Scientist: Which surface does this nanobody cover on its target, a type VII toxin-antitoxin system HepT family RNase toxin from Pseudomonadota?

Colleague: A mostly helical face, with hydrophobic side chains among basic ones, plus an adjoining loop. All structures and binding outcomes here are computed, not measured.

Scientist: The target sequence is MSDDVILAKAQSLERCVRRAREELAASADFAVDLTRQDAAILNVQRACELAVDIAFRLVRLNDLGAPATNRDAIDLLAAARMIDASLALSLKRMIGFRNVAVHQYIDLDITVVESVIRLGLDDLLAFSSVALRLSPNAG

The starting nanobody is QVQLVESGGGLVRTGGSLRLSCAASGSVDNRIYMKWYRQAPGLQREWIATILFWEDTKYASSVEGRFTGSRENEETVYLYLNNLEPEDTAVYYCEVFDVATAETYWGQGTQVTVSS

Backbone model:
């Protein structure tokens, strides 16, 4: 069985992924639908933050060190072979995407945003599933 | 700092083929897409392909069906140029957006020359 905090965060992450995809699917022309873009991006941001929360908790529960950054937490999990290199890379890319989307006024290519919502979020779901299996409470 | 190195250009006859490559240095985890552009003498730089990590490559209509983009690995992308015409003569550049710096980087380019 999984850690209760990790389970709760994984369930919230799944809801955020679903919400982001619902906003994309509901839009007739997502590229010009600023309200749905904002709602989708907010849910992507929340999903990424939940994945980071899960990563930090796994680092702590497994005594893997003291990460200085969100990316350090992912690197510690990969170094411990709790996630494979491909998943670790995707998670770090998602953290980077979230930072740009929230903090930068530069033009993001909307086709990249749509790709993240359609496909990139699957890697967050994959991570939450791995995390549930890795929870030490399950013994 | 991301350094990009394009290669694979050269002189080819009409109807010929080339494979361009782009190798980018630095942290691969800061890249969420890469793009190919070209610039013919006296013309504006033209977008030709976007290589996405989660989806199939997107192409400009001018090259769709003739050019194919692919990934070798997280550091290297290719652009296969087929059925080349003299109008394809240009310097070909790759571009990466680095999410850590929020900046766009370009290589020095590789020359493709298509003769009649």
């Amino acid at each position: 069985m999984s850690d209760d905090v990790i389970l709760a965060k994984a369930q919230s992450l799944e809801r955020c992924v679903r919400r982001a995809r619902e906003e994309l699917a509901a839009s007739a022309d997502f590229a010009v639908d600023l309200t749905r873009q904002d709602a989708a991006i907010l849910n992507v941001q929340r999903a990424c933050e939940l994945a980071v929360d899960i990563a930090f908790r796994l680092v702590r529960l497994n005594d893997l060190g003291a990460p200085a950054t969100n990316r350090d937490a992912i690197d510690l999990l990969a170094a411990a072979r709790m996630i494979d290199a491909s998943l670790a890379l995707s998670l770090k890319r998602m953290i980077g995407f979230r930072n740009v989307a929230v903090h930068q006024y530069i033009d993001l290519d909307i086709t990249v945003v749509e790709s993240v919502i359609r496909l990139g979020l699957d890697d967050l779901l994959a991570f939450s599933s791995v995390a549930l299996r890795l929870s030490p409470n399950a013994g | 700092q991301v350094q990009l190195v394009e290669s694979g250009g050269g002189l080819v006859r009409t109807g010929g083929s080339l494979r361009l490559s782009c190798a980018a240095s630095g942290s691969v985890d800061n890249r969420i897409y890469m793009k190919w552009y070209r610039q013919a003498p006296g013309l504006q730089r033209e977008w030709i392909a976007t290589i996405l990590f989660w989806e199939d490559t997107k192409y400009a209509s001018s090259v769709e069906g003739r050019f194919t983009g692919s990934r070798e690995n997280e550091e290297t992308v290719y652009l296969y140029l087929n059925n080349l015409e003299p109008e394809d003569t240009a310097v070909y550049y790759c571009e990466v957006f680095d999410v850590a710096t929020a900046e766009t980087y370009w290589g020095q380019g590789t020359q493709v020359t298509v003769s009649s």

Numbering runs sequentially along each chain, without an antibody scheme. What does the opening round give, with Y33F and K35N in CDR1 and F53V and W54Y in CDR2?

Colleague: It ranks worse, with no reliable pose. Originally, Y33 meets target V112, K35 pairs with target D109, F53 lies against target R93, and W54 spans target M94, S115, V116, L119 and G120. Losing the charge or shrinking the aromatics could matter, but no substitution is isolated.

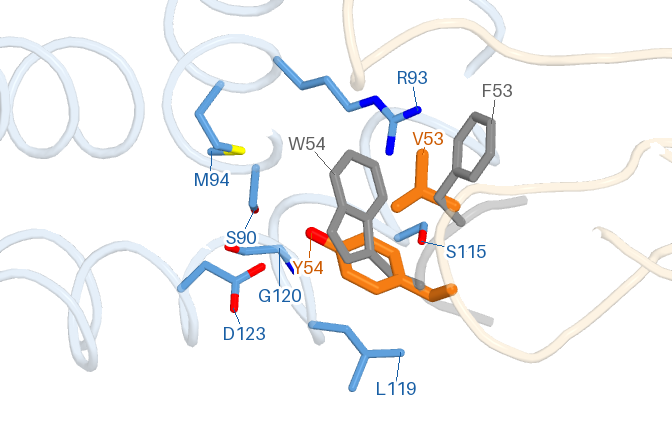
W54Y and F53V overlaid on the earlier pose near target R93, S115 and L119, with old side chains gray, new ones orange and target residues blue. These views use one predicted model apiece and draw its polar contacts as dashes; some don't hold up in repeat predictions, and the text doesn't count them.

Scientist: What about V28G in CDR1?

Colleague: The ranking holds level, so valine stays. The hydrogen bond to target R93 comes from the binder's backbone, which glycine also supplies.

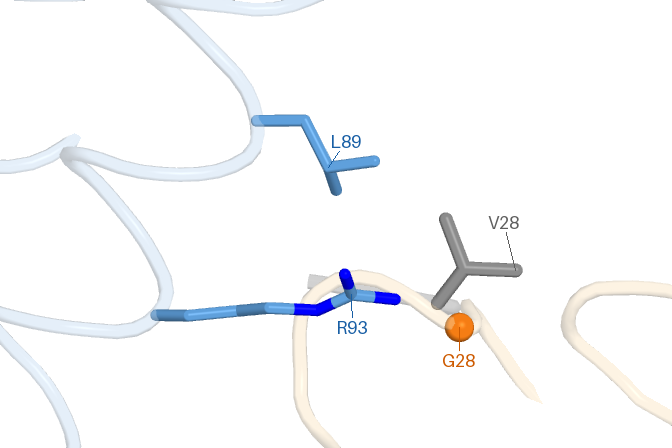
V28G beside target L89 and R93.

Scientist: And D29L, I32D and Y33F in CDR1, with V99S in CDR3?

Colleague: That combination is predicted to diminish binding, and its placement is uncertain. Leucine cannot keep D29's salt bridges to target R71 and K92. Polar residues also replace I32, against target F97 and V112, and V99, against target G96 and V100. Y33 loses its hydroxyl too, so the cause is unresolved.

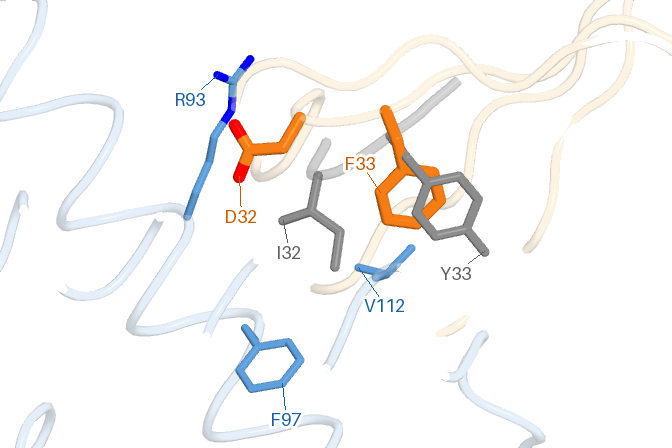
I32D and Y33F overlaid on the earlier pose near target R93, F97 and V112.

Scientist: How does I32W fare alone?

Colleague: It ranks worse and yields no dependable pose. Tryptophan is hydrophobic, but probably too bulky for isoleucine's place against target F97 and V112.

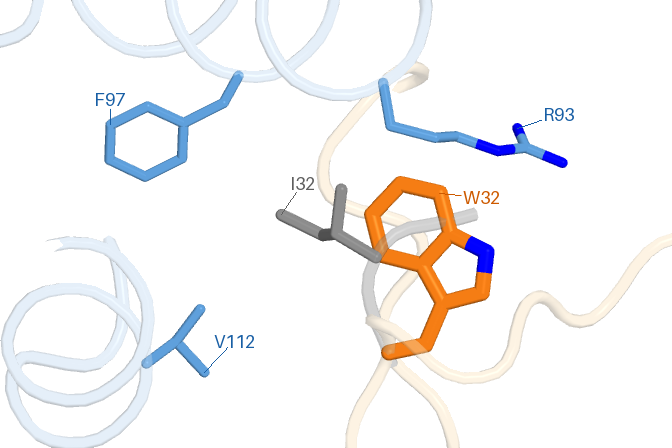
I32W near target R93, F97 and V112.

Scientist: What does V99E do?

Colleague: Predicted binding diminishes, again without a trustworthy pose. Valine covers target G96 and V100, a nonpolar patch that probably cannot repay the cost of stripping water from a carboxylate.

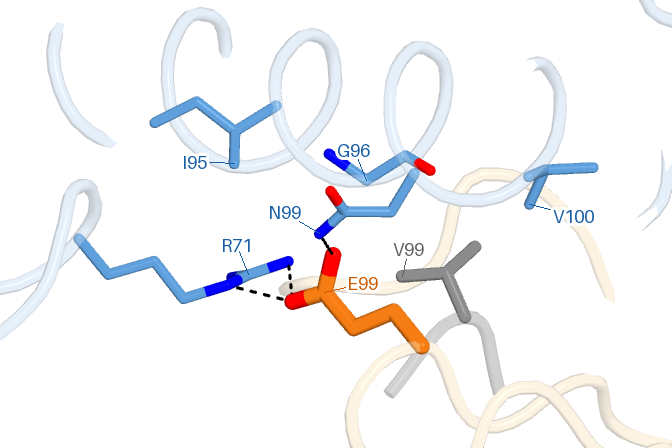
V99E near target R71, G96 and V100.

Scientist: And D29E?

Colleague: It ranks better and becomes the best design so far. Glutamate keeps the salt bridges to target R71 and K92, while adding packing and a backbone hydrogen bond to R71. The extra methylene may let the same charge settle more comfortably between them.

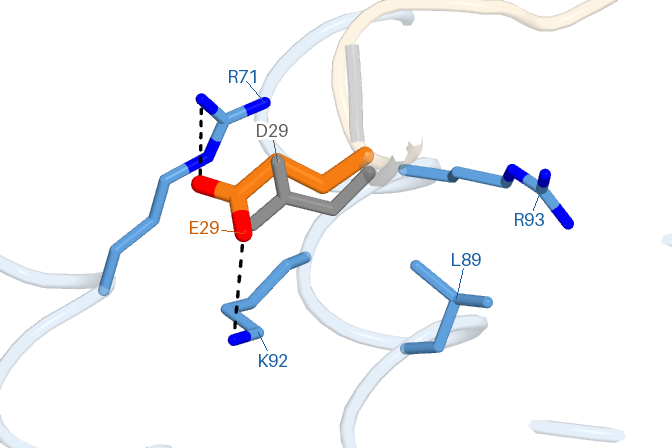
D29E beside target R71 and K92.

Scientist: What happens when V99L is added?

Colleague: It is predicted to boost binding greatly, and it is kept. Leucine still covers target G96 and V100 but also reaches target F97, while binder I32 gains contact with target R93 and V112. A longer nonpolar side chain seems to fill this patch more completely.

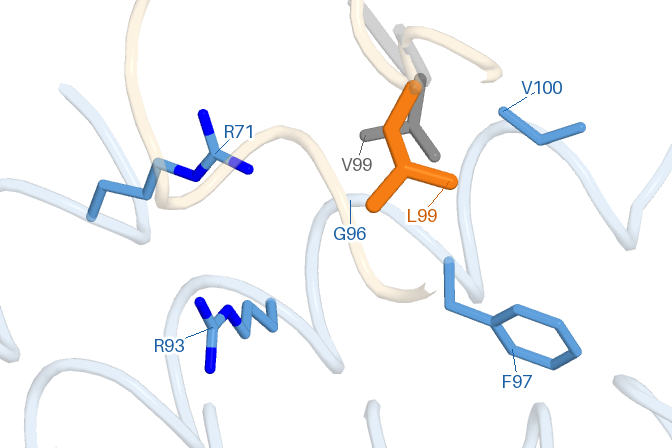
V99L beside target G96, F97 and V100.

Scientist: How about F53L with E55S in CDR2?

Colleague: The pair ranks far worse. Leucine still rests against target R93, but serine gives up E55's salt bridge to target R118, hydrogen bond to target S115 and close packing with target L119. Binder E29 also loses its backbone bond to target R71. Removing the acid is a plausible cause, though the substitutions are not separated.

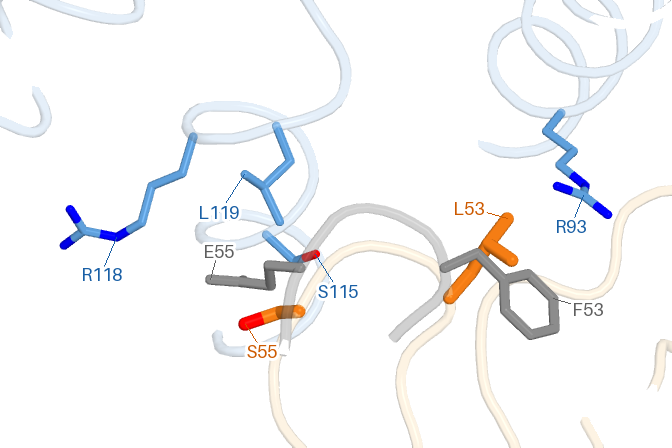
E55S and F53L near target R93, S115, R118 and L119.

Scientist: Does D56E, also in CDR2, change anything?

Colleague: The ranking is essentially unchanged, so aspartate stays. Neither acid makes lasting contact with the target in this design.

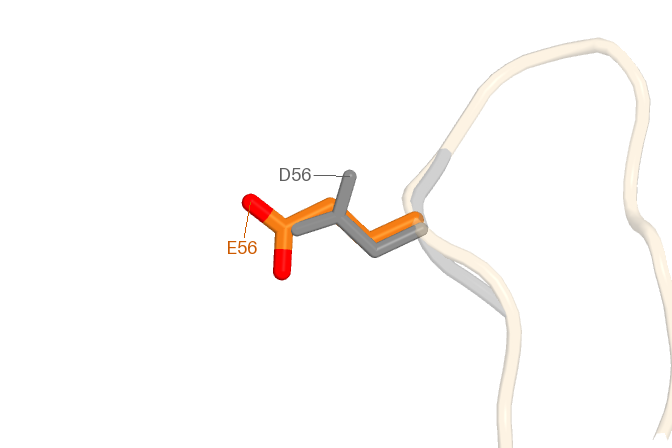
D56E, with no target residue close enough to draw.

Scientist: And T101S in CDR3?

Colleague: It ranks about the same and is set aside. Neither side chain consistently engages the target, so the missing methyl probably matters little.

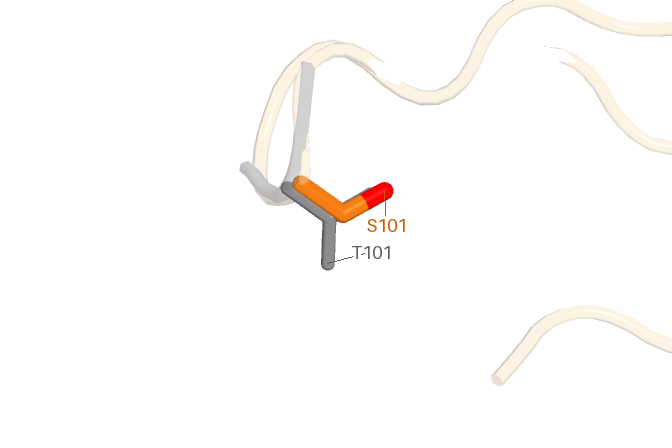
T101S, with no target residue in drawing range.

Scientist: What comes of F53T?

Colleague: It ranks better and is carried forward. Yet threonine only grazes target R93, where phenylalanine lay against it, and binder E55 loses its hydrogen bond to target S115. The contacts do not explain this gain.

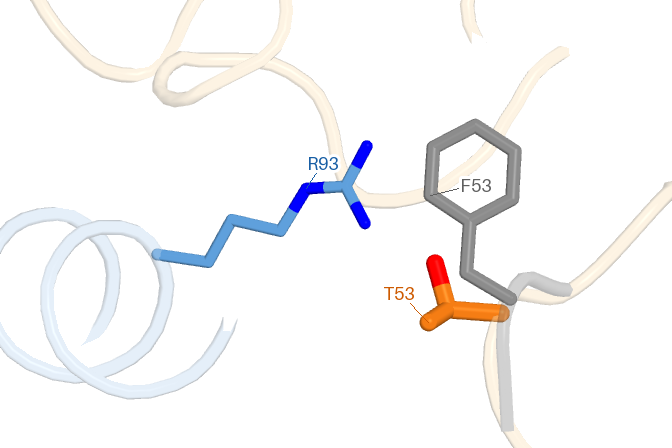
F53T beside target R93.

Scientist: What about its neighbor, with L52R?

Colleague: Predicted binding diminishes sharply, and no convincing pose emerges. Leucine sits against target V112, and a long, charged arginine probably suits that hydrophobic spot poorly.

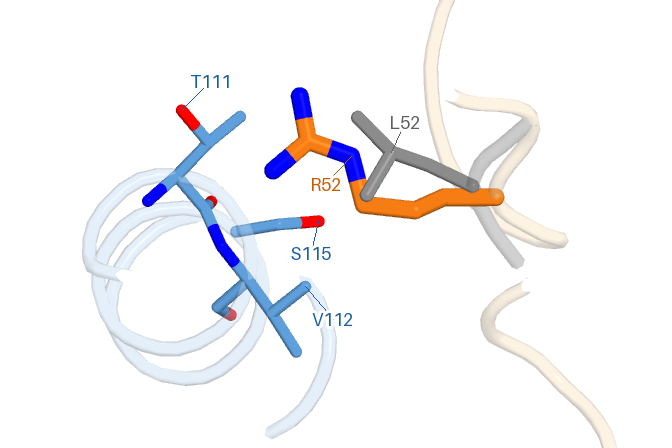
L52R overlaid on the earlier pose near target T111, V112 and S115.

Scientist: And V28P together with L52F?

Colleague: They rank better, giving a new best design so far. Proline keeps the backbone bond to target R93, though not the contact valine has by now with target L89. Phenylalanine extends from target V112 to S115. Binder W54 gains a hydrogen bond to S115 and T53 settles against R93, while binder I32, K35 and W54 each shed some packing. The broader ring may help, or proline may stiffen CDR1; neither is isolated.

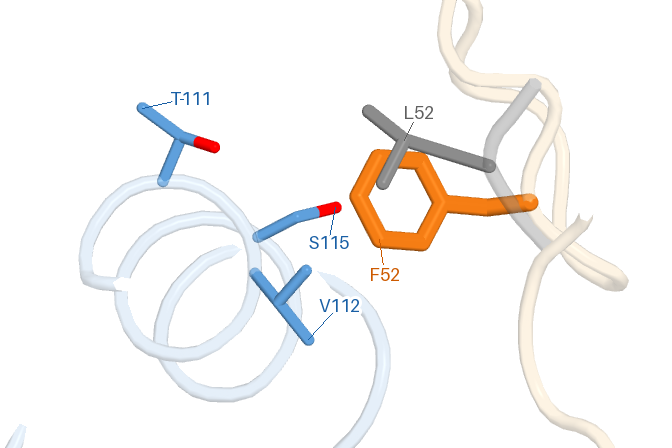
L52F beside target T111, V112 and S115.

Scientist: How does the round with N30D, F52I, T53Y and E103Q, across all three CDRs, turn out?

Colleague: It ranks worse. Aspartate turns N30's hydrogen bond with target R71 into a salt bridge, tyrosine still meets target R93, and position 103 stays off the interface. However, isoleucine only brushes target V112 and S115. Binder D56 loses contacts it has acquired with target S115 and L119, and binder L99 loses its contact with R93. Looser packing may outweigh the new salt bridge and gains elsewhere.

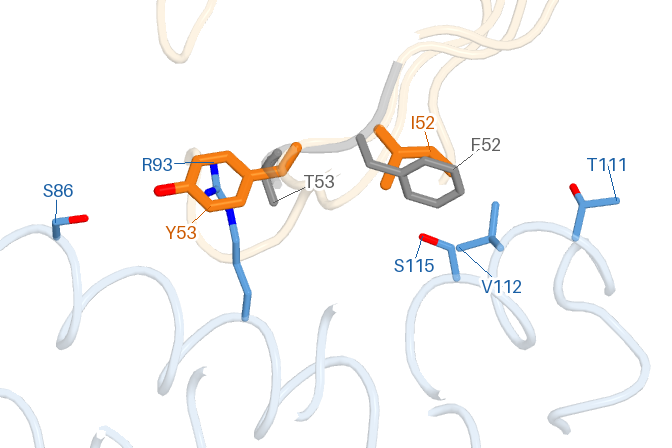
F52I and T53Y near target R93, V112 and S115.

Scientist: What does D56E do in the present design?

Colleague: It leaves the ranking about even and is not kept. Glutamate preserves the contacts with target S115 and L119 and adds a salt bridge to target R118. An extra ion pair does not guarantee a gain, perhaps because water competes for both charges.

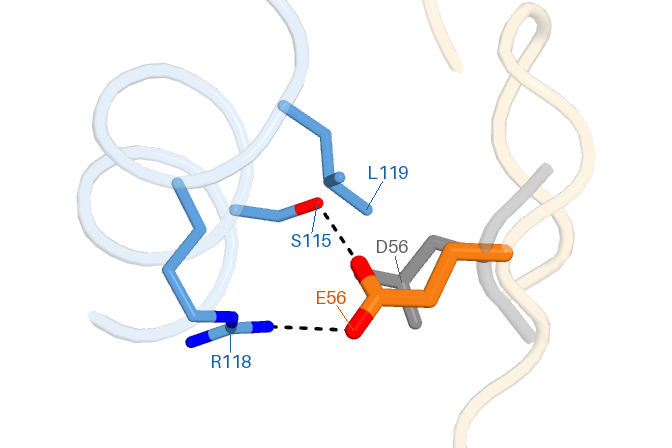
D56E beside target S115, R118 and L119.

Scientist: And D56E combined with K58L in CDR2 and binder F97L and A102G in CDR3?

Colleague: This set is predicted to boost binding, and it is adopted. E56 again pairs with target R118, while K58L removes a positive charge near that arginine. Binder L97 only skims target V100, which phenylalanine met more fully. G102 makes a backbone hydrogen bond to target Q104, which alanine scarcely reached, and binder K35 regains packing with target D109. Since D56E alone is neutral, the gain probably needs at least one of the others, perhaps through reduced repulsion or the new backbone bond.

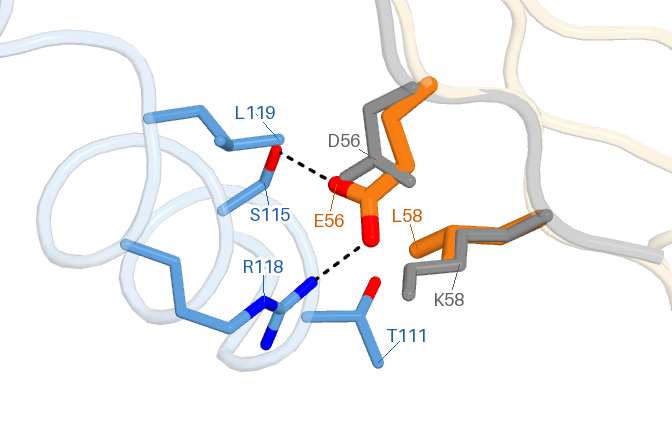
D56E and K58L near target T111, S115, R118 and L119.

Scientist: What about R31T in CDR1?

Colleague: There is no real change in rank, so arginine stays. The backbone bond to target R93 survives, suggesting the side chain matters little. Binder P28 gains contact with target L89, while binder E29 loses its backbone bond to target R71.

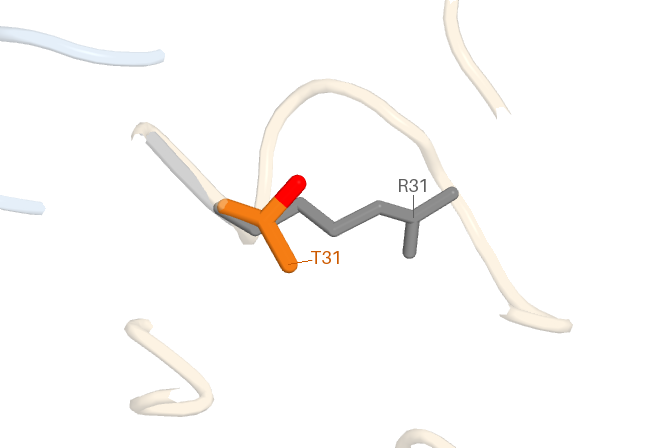
R31T, with no target residue near enough to show.

Scientist: Which design is best overall?

Colleague: The one carrying V28P, D29E, L52F, F53T, D56E, K58L, F97L, V99L and A102G. It ranks far better than the start and has a confidently predicted interface.

Its sequence is QVQLVESGGGLVRTGGSLRLSCAASGSPENRIYMKWYRQAPGLQREWIATIFTWEETLYASSVEGRFTGSRENEETVYLYLNNLEPEDTAVYYCEVLDLATGETYWGQGTQVTVSS

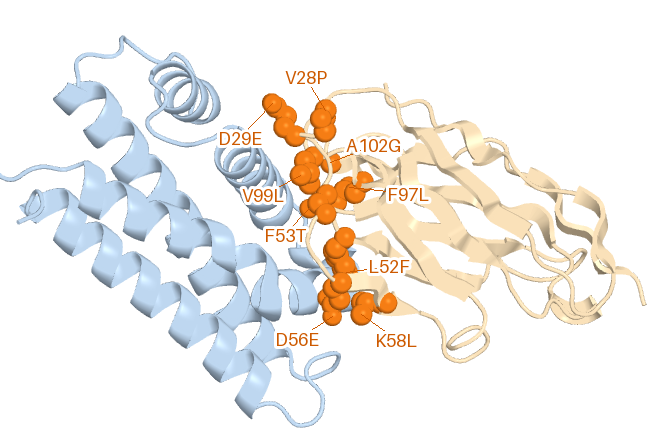
The whole final complex, with the target pale blue, the binder pale orange and side chains that differ from the start as orange spheres.

Scientist: So what does this target want from a binder?

Colleague: The predictions favor fitted hydrophobic side chains bordered by complementary charges. Leucine at binder position 99 covers target G96, F97 and V100, with isoleucine at 32 alongside. Aromatics at binder positions 33, 52 and 54 cover the stretch from target V112 to G120, while a small threonine suffices at 53.

Around them, the favored design sets glutamate at 29 against target R71 and K92, framework E74 against target R93, and lysine at 35 against target D109. It keeps acids at 55 and 56 and no positive charge at 58, near target R118. Binder positions 28, 31 and 102 bond through their backbones. Several of these features are never varied alone, so their individual worth is uncertain.

The predictions argue against glutamate at 99, arginine at 52 and tryptophan's bulk at 32, and more tentatively against removing the acid at 55.